# Editing an antibody against a TfoX/Sxy family protein

The target is a TfoX/Sxy family protein from Candidatus Dojkabacteria bacterium.

Target sequence: MAYNEDLVGRIRSVLSSRSGVEEKNLFGGLTFAINGNMCCSISDKTGLILRVGTEKYEEALAMPNMQPRMLGEKKMNGMVVAEPAAYASDEDLAKIVNMAADVAAALPPKEKK

Starting antibody Fv, with heavy (HC) and light (LC) chains each numbered sequentially: VH: QVQLQESGPGLVAPSQSLSITCTVSGFSLTSSILNWVRQPPGKGLEWLGMILPSGIASYNSALKSRLSISKDNSKSQVFLKMNSLHTDDTARYYCARRRDLSLDYWGQGTTLTVSS VL: DIVLTQSPASLSASVGETVTITCRASGNASLRLAWYQQKQGKSPQLLVYYITALADGVPSRFSGSGSGTQYSLKINSLQPDDFGSYYCQHSYGMTLTFGGGTKLEIK

The predicted pose of the binder on its target:
Amino acid sequence: MAYNEDLVGRIRSVLSSRSGVEEKNLFGGLTFAINGNMCCSISDKTGLILRVGTEKYEEALAMPNMQPRMLGEKKMNGMVVAEPAAYASDEDLAKIVNMAADVAAALPPKEKK
Amino acid sequence: QVQLQESGPGLVAPSQSLSITCTVSGFSLTSSILNWVRQPPGKGLEWLGMILPSGIASYNSALKSRLSISKDNSKSQVFLKMNSLHTDDTARYYCARRRDLSLDYWGQGTTLTVSS
Amino acid sequence: DIVLTQSPASLSASVGETVTITCRASGNASLRLAWYQQKQGKSPQLLVYYITALADGVPSRFSGSGSGTQYSLKINSLQPDDFGSYYCQHSYGMTLTFGGGTKLEIK
């Protein structure tokens, strides 16, 4: 049980200029959040999960190397999984991570309990 | 209610051009992918192309030199143009919305006959 | 582009029977496989997407399955309204492809 630490470092670099970024270890993976709203997650099981939101979802699925995020047979609305080829370059990773970060940053902040 | 409706000329002579309009309601073209599909009489379904929310279009590689897809978001309309028509282009032409990598809503289709 | 080959091209069956239609992909279709029903004189209608997910309003006697290059649509306990043509479909990025179709006729 591990996630790609090189990918983690690359995502941190993409998000380094943003405020409100938090990281949470969820069992088996790492989640990046902005103001308490999930932005993206990685794990060896699921790869790179991105919150693209409902408005951009269909266009995100039209990008090469994108798949729907499934939990069992149920799709997770507004979420996609990027295959490794989708983020082979730093430019490609920055594009998809910033797309998700823009969505998360636009949501109302989530306050802690 | 999601609805799609095709309208076109019905009968066209060979070598002429086709223009078919798909009018949609119940959803926005700014967040939806629209597809054109045709079906010759007694034959299977043939994908022609799609247009993204951004306006970028993609086409069936075998036909792309003759096809053009565009849209007008404010009129909720998608347009299919096909040049240099042949009698083999006789078919029923459908527009359909792609969601979750599948075509979840279809119009009733409009028949094009290419005949001299 | 992925090529989809359906089999059989046609079959006859009786009400109450169970049938299976297959779709072979020229490469790994992954989750990107859907099935449609087209009744005579009507537009196609989505039955199954993401291999196994039933579209809204589709009865549970329809089921999709498969992985890699081999996919199937199973119709349990055929009803009179099930006769017509069936198509598999693959879509990736900005492309979309149909199988050649399977005609299901009443015996």

All structures and binding outcomes here are computed predictions, untested by experiment.

## Aspartate in place of HC Ser31

Q: What does an acid do in the first HC loop?

A: Predicted affinity is about the same. Serine grazes target Glu55 and Glu58, and aspartate grazes only Glu55, probably too lightly for the like charges to matter. The starting design stays.

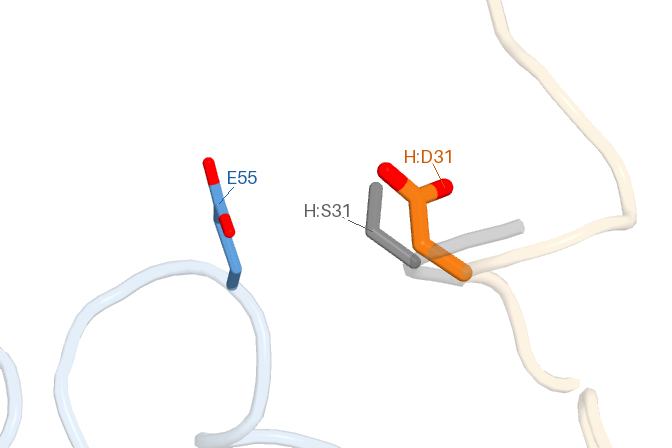
Aspartate in place of HC Ser31 near target Glu55, with the old side chain gray, the new one orange and the target blue. In every panel, a dashed line is a polar contact in that particular model; the text goes by what most predictions agree on, which may be fewer bonds.

## Tyrosine in place of HC Arg99

Q: How does a ring fare in the third HC loop?

A: This mutant ranks level with the start and is set aside. Tyrosine rests against target Glu58, as arginine does, and adds a hydrogen bond to Lys75. LC Tyr50 loses its bond to target Tyr57, which may offset the gain.

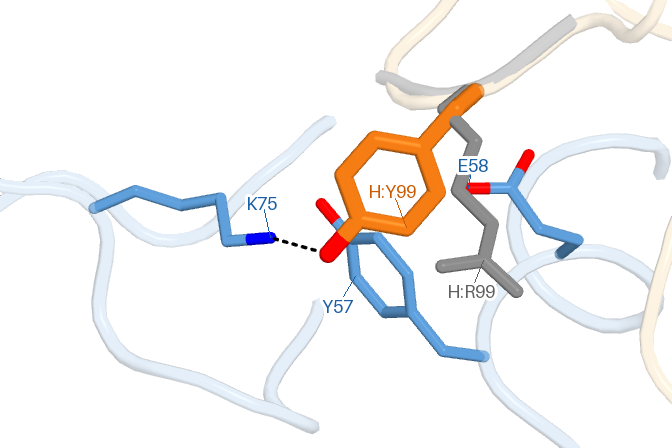
Tyrosine in place of HC Arg99, with target Tyr57, Glu58 and Lys75.

## Leucine in place of LC Ala53

Q: Does a longer side chain matter in the second LC loop?

A: Predicted affinity is higher, making this the best design so far. Alanine has no stable contact, whereas leucine just reaches target Met70, Glu73 and Lys75. LC Tyr50 loses its packing against target Met70. Extra nonpolar coverage may help, though such light contacts explain little.

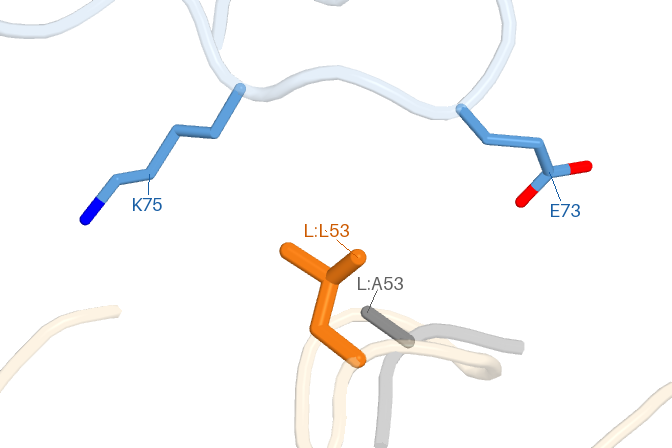
Leucine in place of LC Ala53, with target Glu73 and Lys75.

## Glutamate in place of HC Asp100

Q: What if this acid grows by one carbon?

A: The edit is predicted to be harmless, but is not kept. Both acids form a salt bridge with target Lys75, a hydrogen bond to Tyr57 and a backbone-mediated bond to the like-charged Glu58. Glutamate's added packing against target Tyr57 brings no evident benefit.

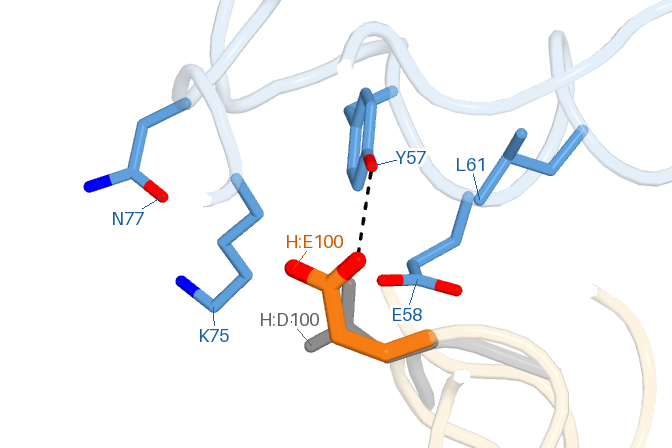
Glutamate in place of HC Asp100, with target Tyr57, Glu58 and Lys75.

## Asparagine in place of HC Asp100

Q: And if the charge is removed?

A: The ranking hardly moves, so aspartate stays. Asparagine keeps the backbone-mediated bond to target Glu58, loses the bond to Tyr57 and trades the Lys75 salt bridge for a hydrogen bond. Relief from repulsion by target Glu58 may compensate.

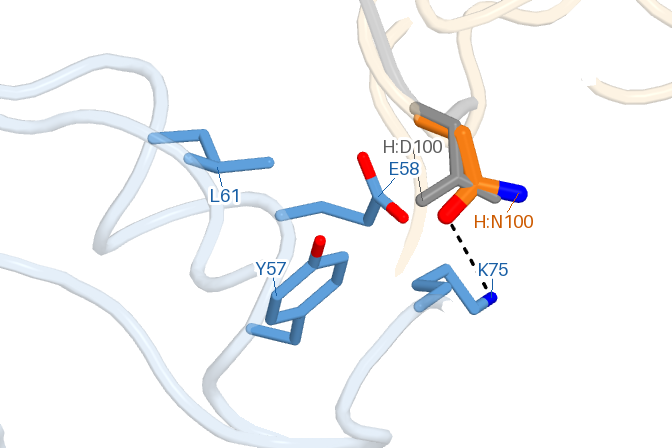
Asparagine in place of HC Asp100, with target Tyr57, Glu58 and Lys75.

## Glutamine in place of HC Leu101

Q: How does an amide compare with leucine in the third HC loop?

A: It is predicted to improve binding and is carried forward alongside LC Leu53. Leucine simply lies against target Leu61. Glutamine keeps that contact and hydrogen bonds to the backbone of target Leu61 and Met66, while HC Arg98 also gains a bond to the Leu61 backbone. Satisfying these polar main-chain groups seems to outweigh the bonds lost by LC Tyr50 and Tyr92.

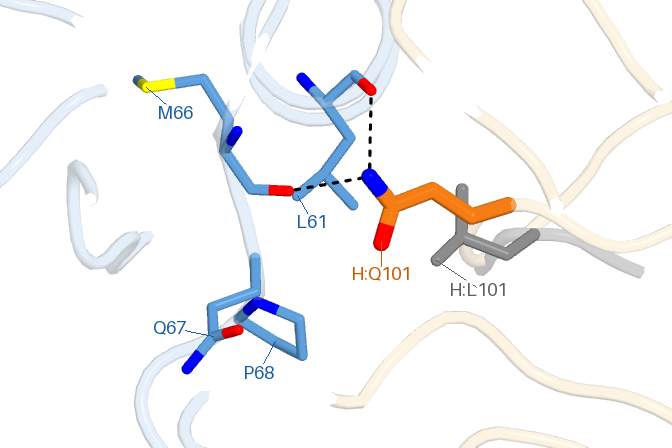
Glutamine in place of HC Leu101, with target Leu61, Met66, Gln67 and Pro68.

## Tyrosine in place of HC Arg99, with HC Gln101 present

Q: What does the same tyrosine do in this new setting?

A: The mutant ranks far worse than the best design so far. The ring keeps arginine's contact with target Glu58 and adds Tyr57, but HC Arg98 and Gln101 both lose their bonds to the target's Leu61 backbone. Those bonds are absent from the starting design, which may be why it tolerates this edit.

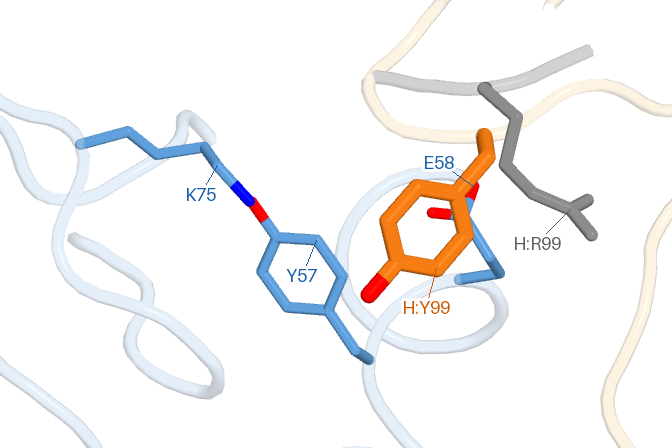
Tyrosine in place of HC Arg99, with target Tyr57, Glu58 and Lys75.

## Isoleucine in place of LC Leu31

Q: Does side-chain branching matter in the first LC loop?

A: Predicted binding is essentially unchanged, and leucine stays. Both isomers sit against target Gln67, Pro68 and Met70, suggesting that this largely nonpolar patch accepts either shape.

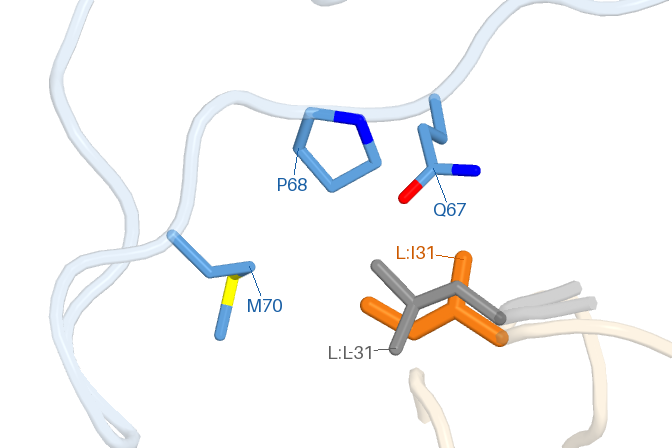
Isoleucine in place of LC Leu31, with target Gln67, Pro68 and Met70.

## Phenylalanine in place of HC Gln101

Q: What happens when a ring replaces this amide?

A: Predicted affinity is much lower. Phenylalanine still touches target Leu61, but its side chain cannot make glutamine's bonds to the Leu61 and Met66 backbone. HC Arg98 loses its bond too. Nonpolar bulk appears to be a poor substitute for this network.

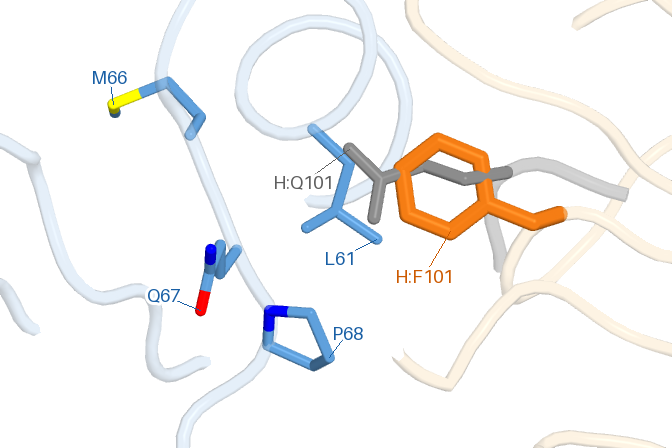
Phenylalanine in place of HC Gln101, with target Leu61, Met66, Gln67 and Pro68.

## Arginine in place of LC Tyr50

Q: How does a positive charge fare in the second LC loop?

A: It ranks about equal and is not adopted. Tyrosine contacts target Pro68 and Lys75, while arginine contacts Pro68 and Met70 and hydrogen bonds to Gln67. LC Leu31 loses its hold on target Pro68 and Met70, so gains and losses may cancel.

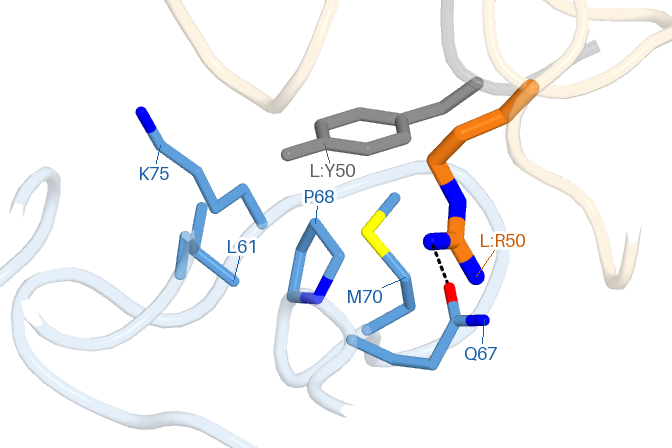
Arginine in place of LC Tyr50, with target Gln67, Pro68, Met70 and Lys75.

## Valine in place of LC Gly93

Q: What does adding a side chain do in the third LC loop?

A: The edit is predicted to be harmful. Glycine skims target residues Leu61 through Pro64. Valine settles against target Pro64, but HC Arg98 and Gln101 lose their bonds to target Leu61 and Met66, respectively. The added bulk may shift how the antibody sits.

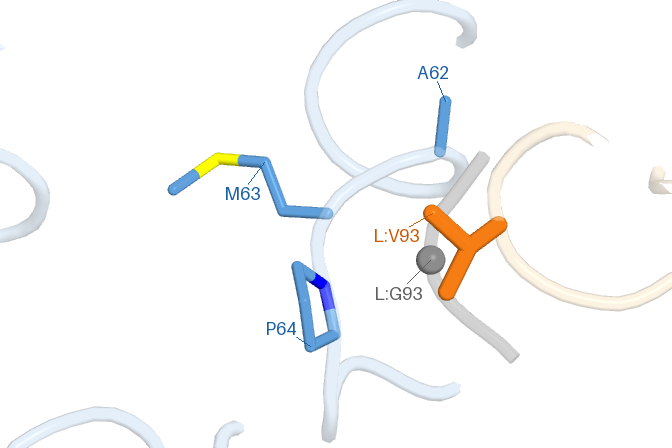
Valine in place of LC Gly93, with target Ala62, Met63 and Pro64.

## Glutamine in place of LC Leu31

Q: What if this leucine becomes an amide?

A: Predicted affinity falls steeply. Leucine's packing against target Gln67, Pro68 and Met70 disappears, and glutamine finds no lasting partner. HC Arg98 and Gln101 also lose bonds to the target backbone. Since isoleucine is tolerated, this position seems to need hydrophobic character.

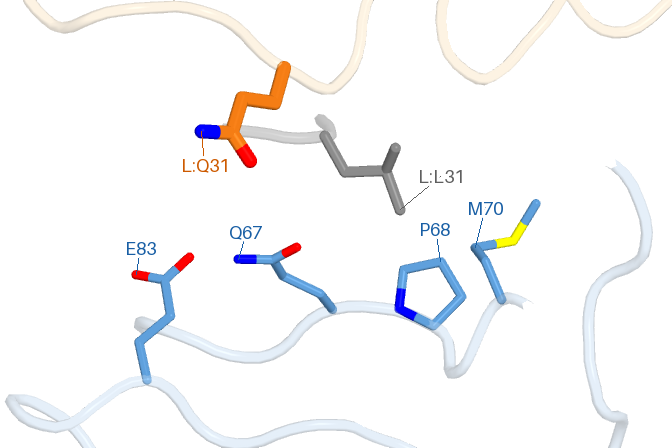
Glutamine in place of LC Leu31, with target Gln67, Pro68, Met70 and Glu83.

## Tyrosine in place of HC Asp100

Q: How does an aromatic residue compare with this acid?

A: The mutant ranks worse. Tyrosine leans on target Tyr57 and Lys75, but gives up the hydrogen bond to the first and the salt bridge to the second. Glutamate and asparagine each retain a polar link to target Lys75, so that direct link may matter more than charge.

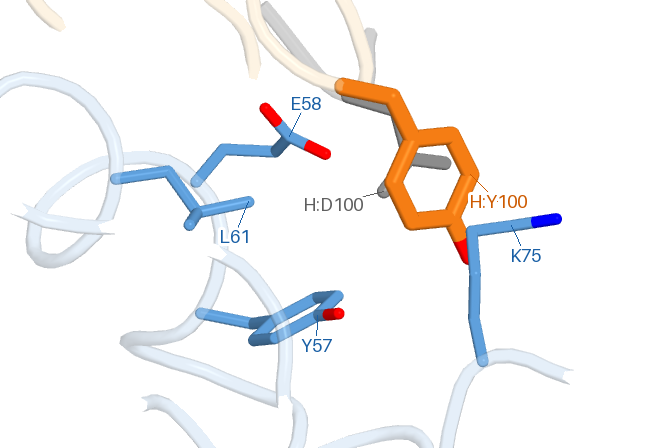
Tyrosine in place of HC Asp100, with target Tyr57, Glu58 and Lys75.

## Glutamate in place of HC Arg99

Q: What does reversing this charge do?

A: It is predicted to impair binding severely. Glutamate touches target Glu58, as arginine does, but now two negative charges are neighbors. Their repulsion may unsettle the loop, where HC Arg98 and Gln101 lose bonds to the target backbone.

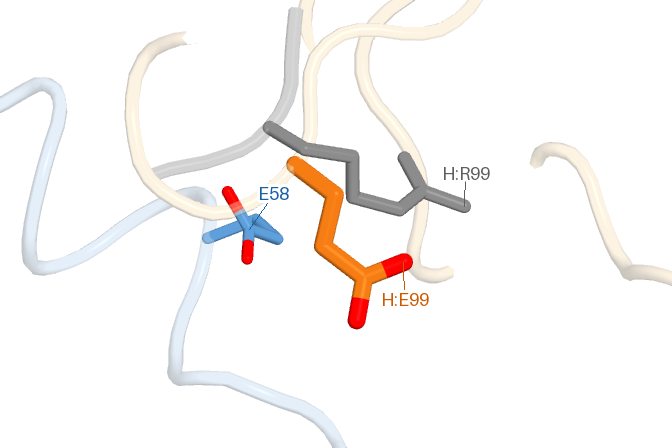
Glutamate in place of HC Arg99, with target Glu58.

## Asparagine in place of LC Tyr92

Q: How does a small amide fare in the third LC loop?

A: The edit is predicted to be helpful, and joins LC Leu53 and HC Gln101 in the best design so far. Tyrosine contacts target Pro64 and Asn65 and hydrogen bonds to the latter. Asparagine gives up Pro64 but bonds to both the side chain and backbone of target Asn65. That polar match may outweigh a lost backbone bond between LC Met94 and target Ala62.

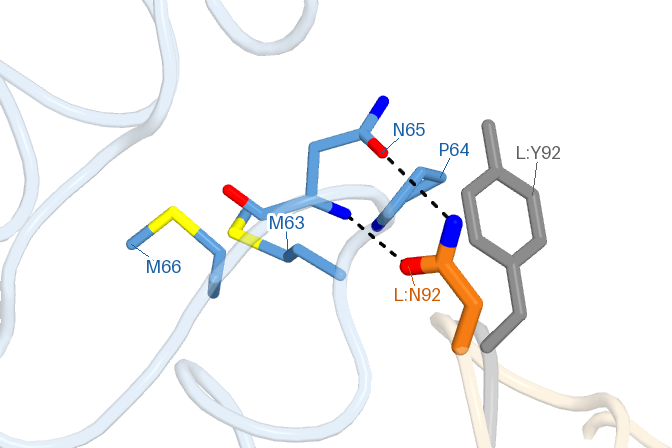
Asparagine in place of LC Tyr92, with target Pro64, Asn65 and Met66.

## Serine in place of LC Gly93

Q: What about a small polar side chain next door?

A: This mutant ranks far worse. Where glycine only brushes the surface, serine hydrogen bonds to the target's Ala62 backbone. However, HC Arg98 loses its bond to target Leu61, and LC Ser30 its bond to target Glu83. The local gain seems to cost the wider fit.

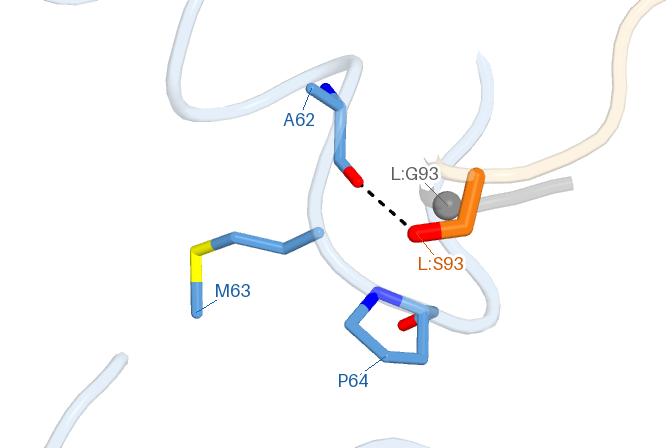
Serine in place of LC Gly93, with target Ala62, Met63 and Pro64.

## Asparagine in place of HC Ile33

Q: Does polarity matter at this spot in the first HC loop?

A: Predicted affinity holds steady, and isoleucine stays. Packing against target Glu58 gives way to glancing contact with Glu58 and Ala62. HC Arg98 loses its bond to the target while LC Met94 regains its own, perhaps an even trade.

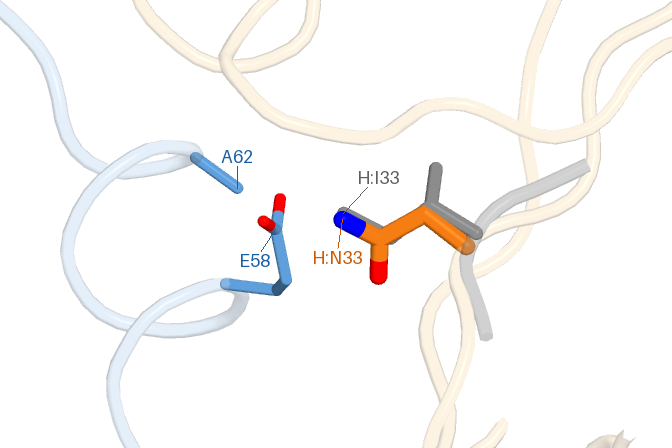
Asparagine in place of HC Ile33, with target Glu58 and Ala62.

## Histidine in place of LC Gly93

Q: How does a polar ring compare with glycine?

A: It is predicted to be very harmful. Histidine turns glycine's faint contacts into packing against target Ala62, Met63 and Pro64, plus a bond to the Ala62 backbone. Yet HC Arg98, HC Gln101 and LC Ser30 all lose hydrogen bonds, again suggesting that a side chain here disturbs the surrounding interface.

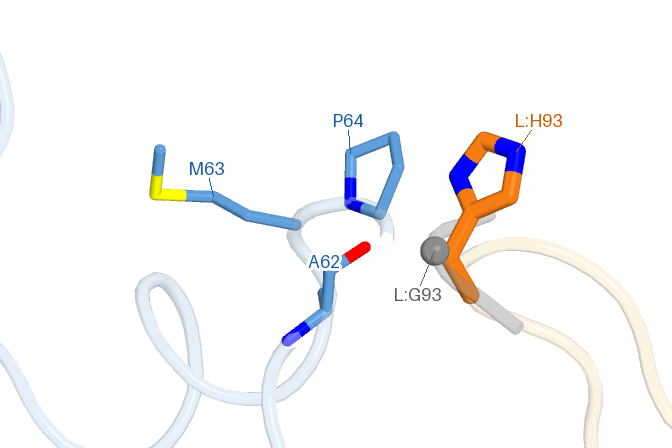
Histidine in place of LC Gly93, with target Ala62, Met63 and Pro64.

## What this target wants from a binder

The best design overall has leucine in place of LC Ala53, glutamine in place of HC Leu101 and asparagine in place of LC Tyr92. It ranks far better than the start, and its interface is predicted with confidence.

Final design: VH: QVQLQESGPGLVAPSQSLSITCTVSGFSLTSSILNWVRQPPGKGLEWLGMILPSGIASYNSALKSRLSISKDNSKSQVFLKMNSLHTDDTARYYCARRRDQSLDYWGQGTTLTVSS VL: DIVLTQSPASLSASVGETVTITCRASGNASLRLAWYQQKQGKSPQLLVYYITLLADGVPSRFSGSGSGTQYSLKINSLQPDDFGSYYCQHSNGMTLTFGGGTKLEIK

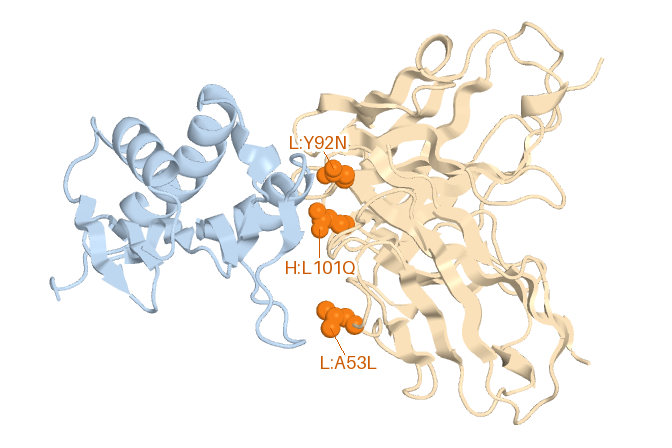
The final complex, with the target pale blue, the binder pale orange and the side chains that differ from the start as orange spheres.

The predictions favor polar side chains that reach the target's backbone at Leu61, Asn65 and Met66. Amides at HC 101 and LC 92 do this, supported by HC Arg98 and by LC Arg32, which also forms a salt bridge with target Glu83.

Around that core, they favor leucine or isoleucine at LC 31 against target Pro68 and Met70, and leucine at LC 53, which ends up against target Met70 and Glu73. HC 100 does best with an acid or amide that bonds to target Lys75, and HC 99 with arginine beside target Glu58.

They argue against replacing LC Gly93, and against glutamine at LC 31, an acid at HC 99, or aromatic rings at HC 99 through 101 once the backbone network is in place. In these models, a new local contact seldom pays for disturbing that network.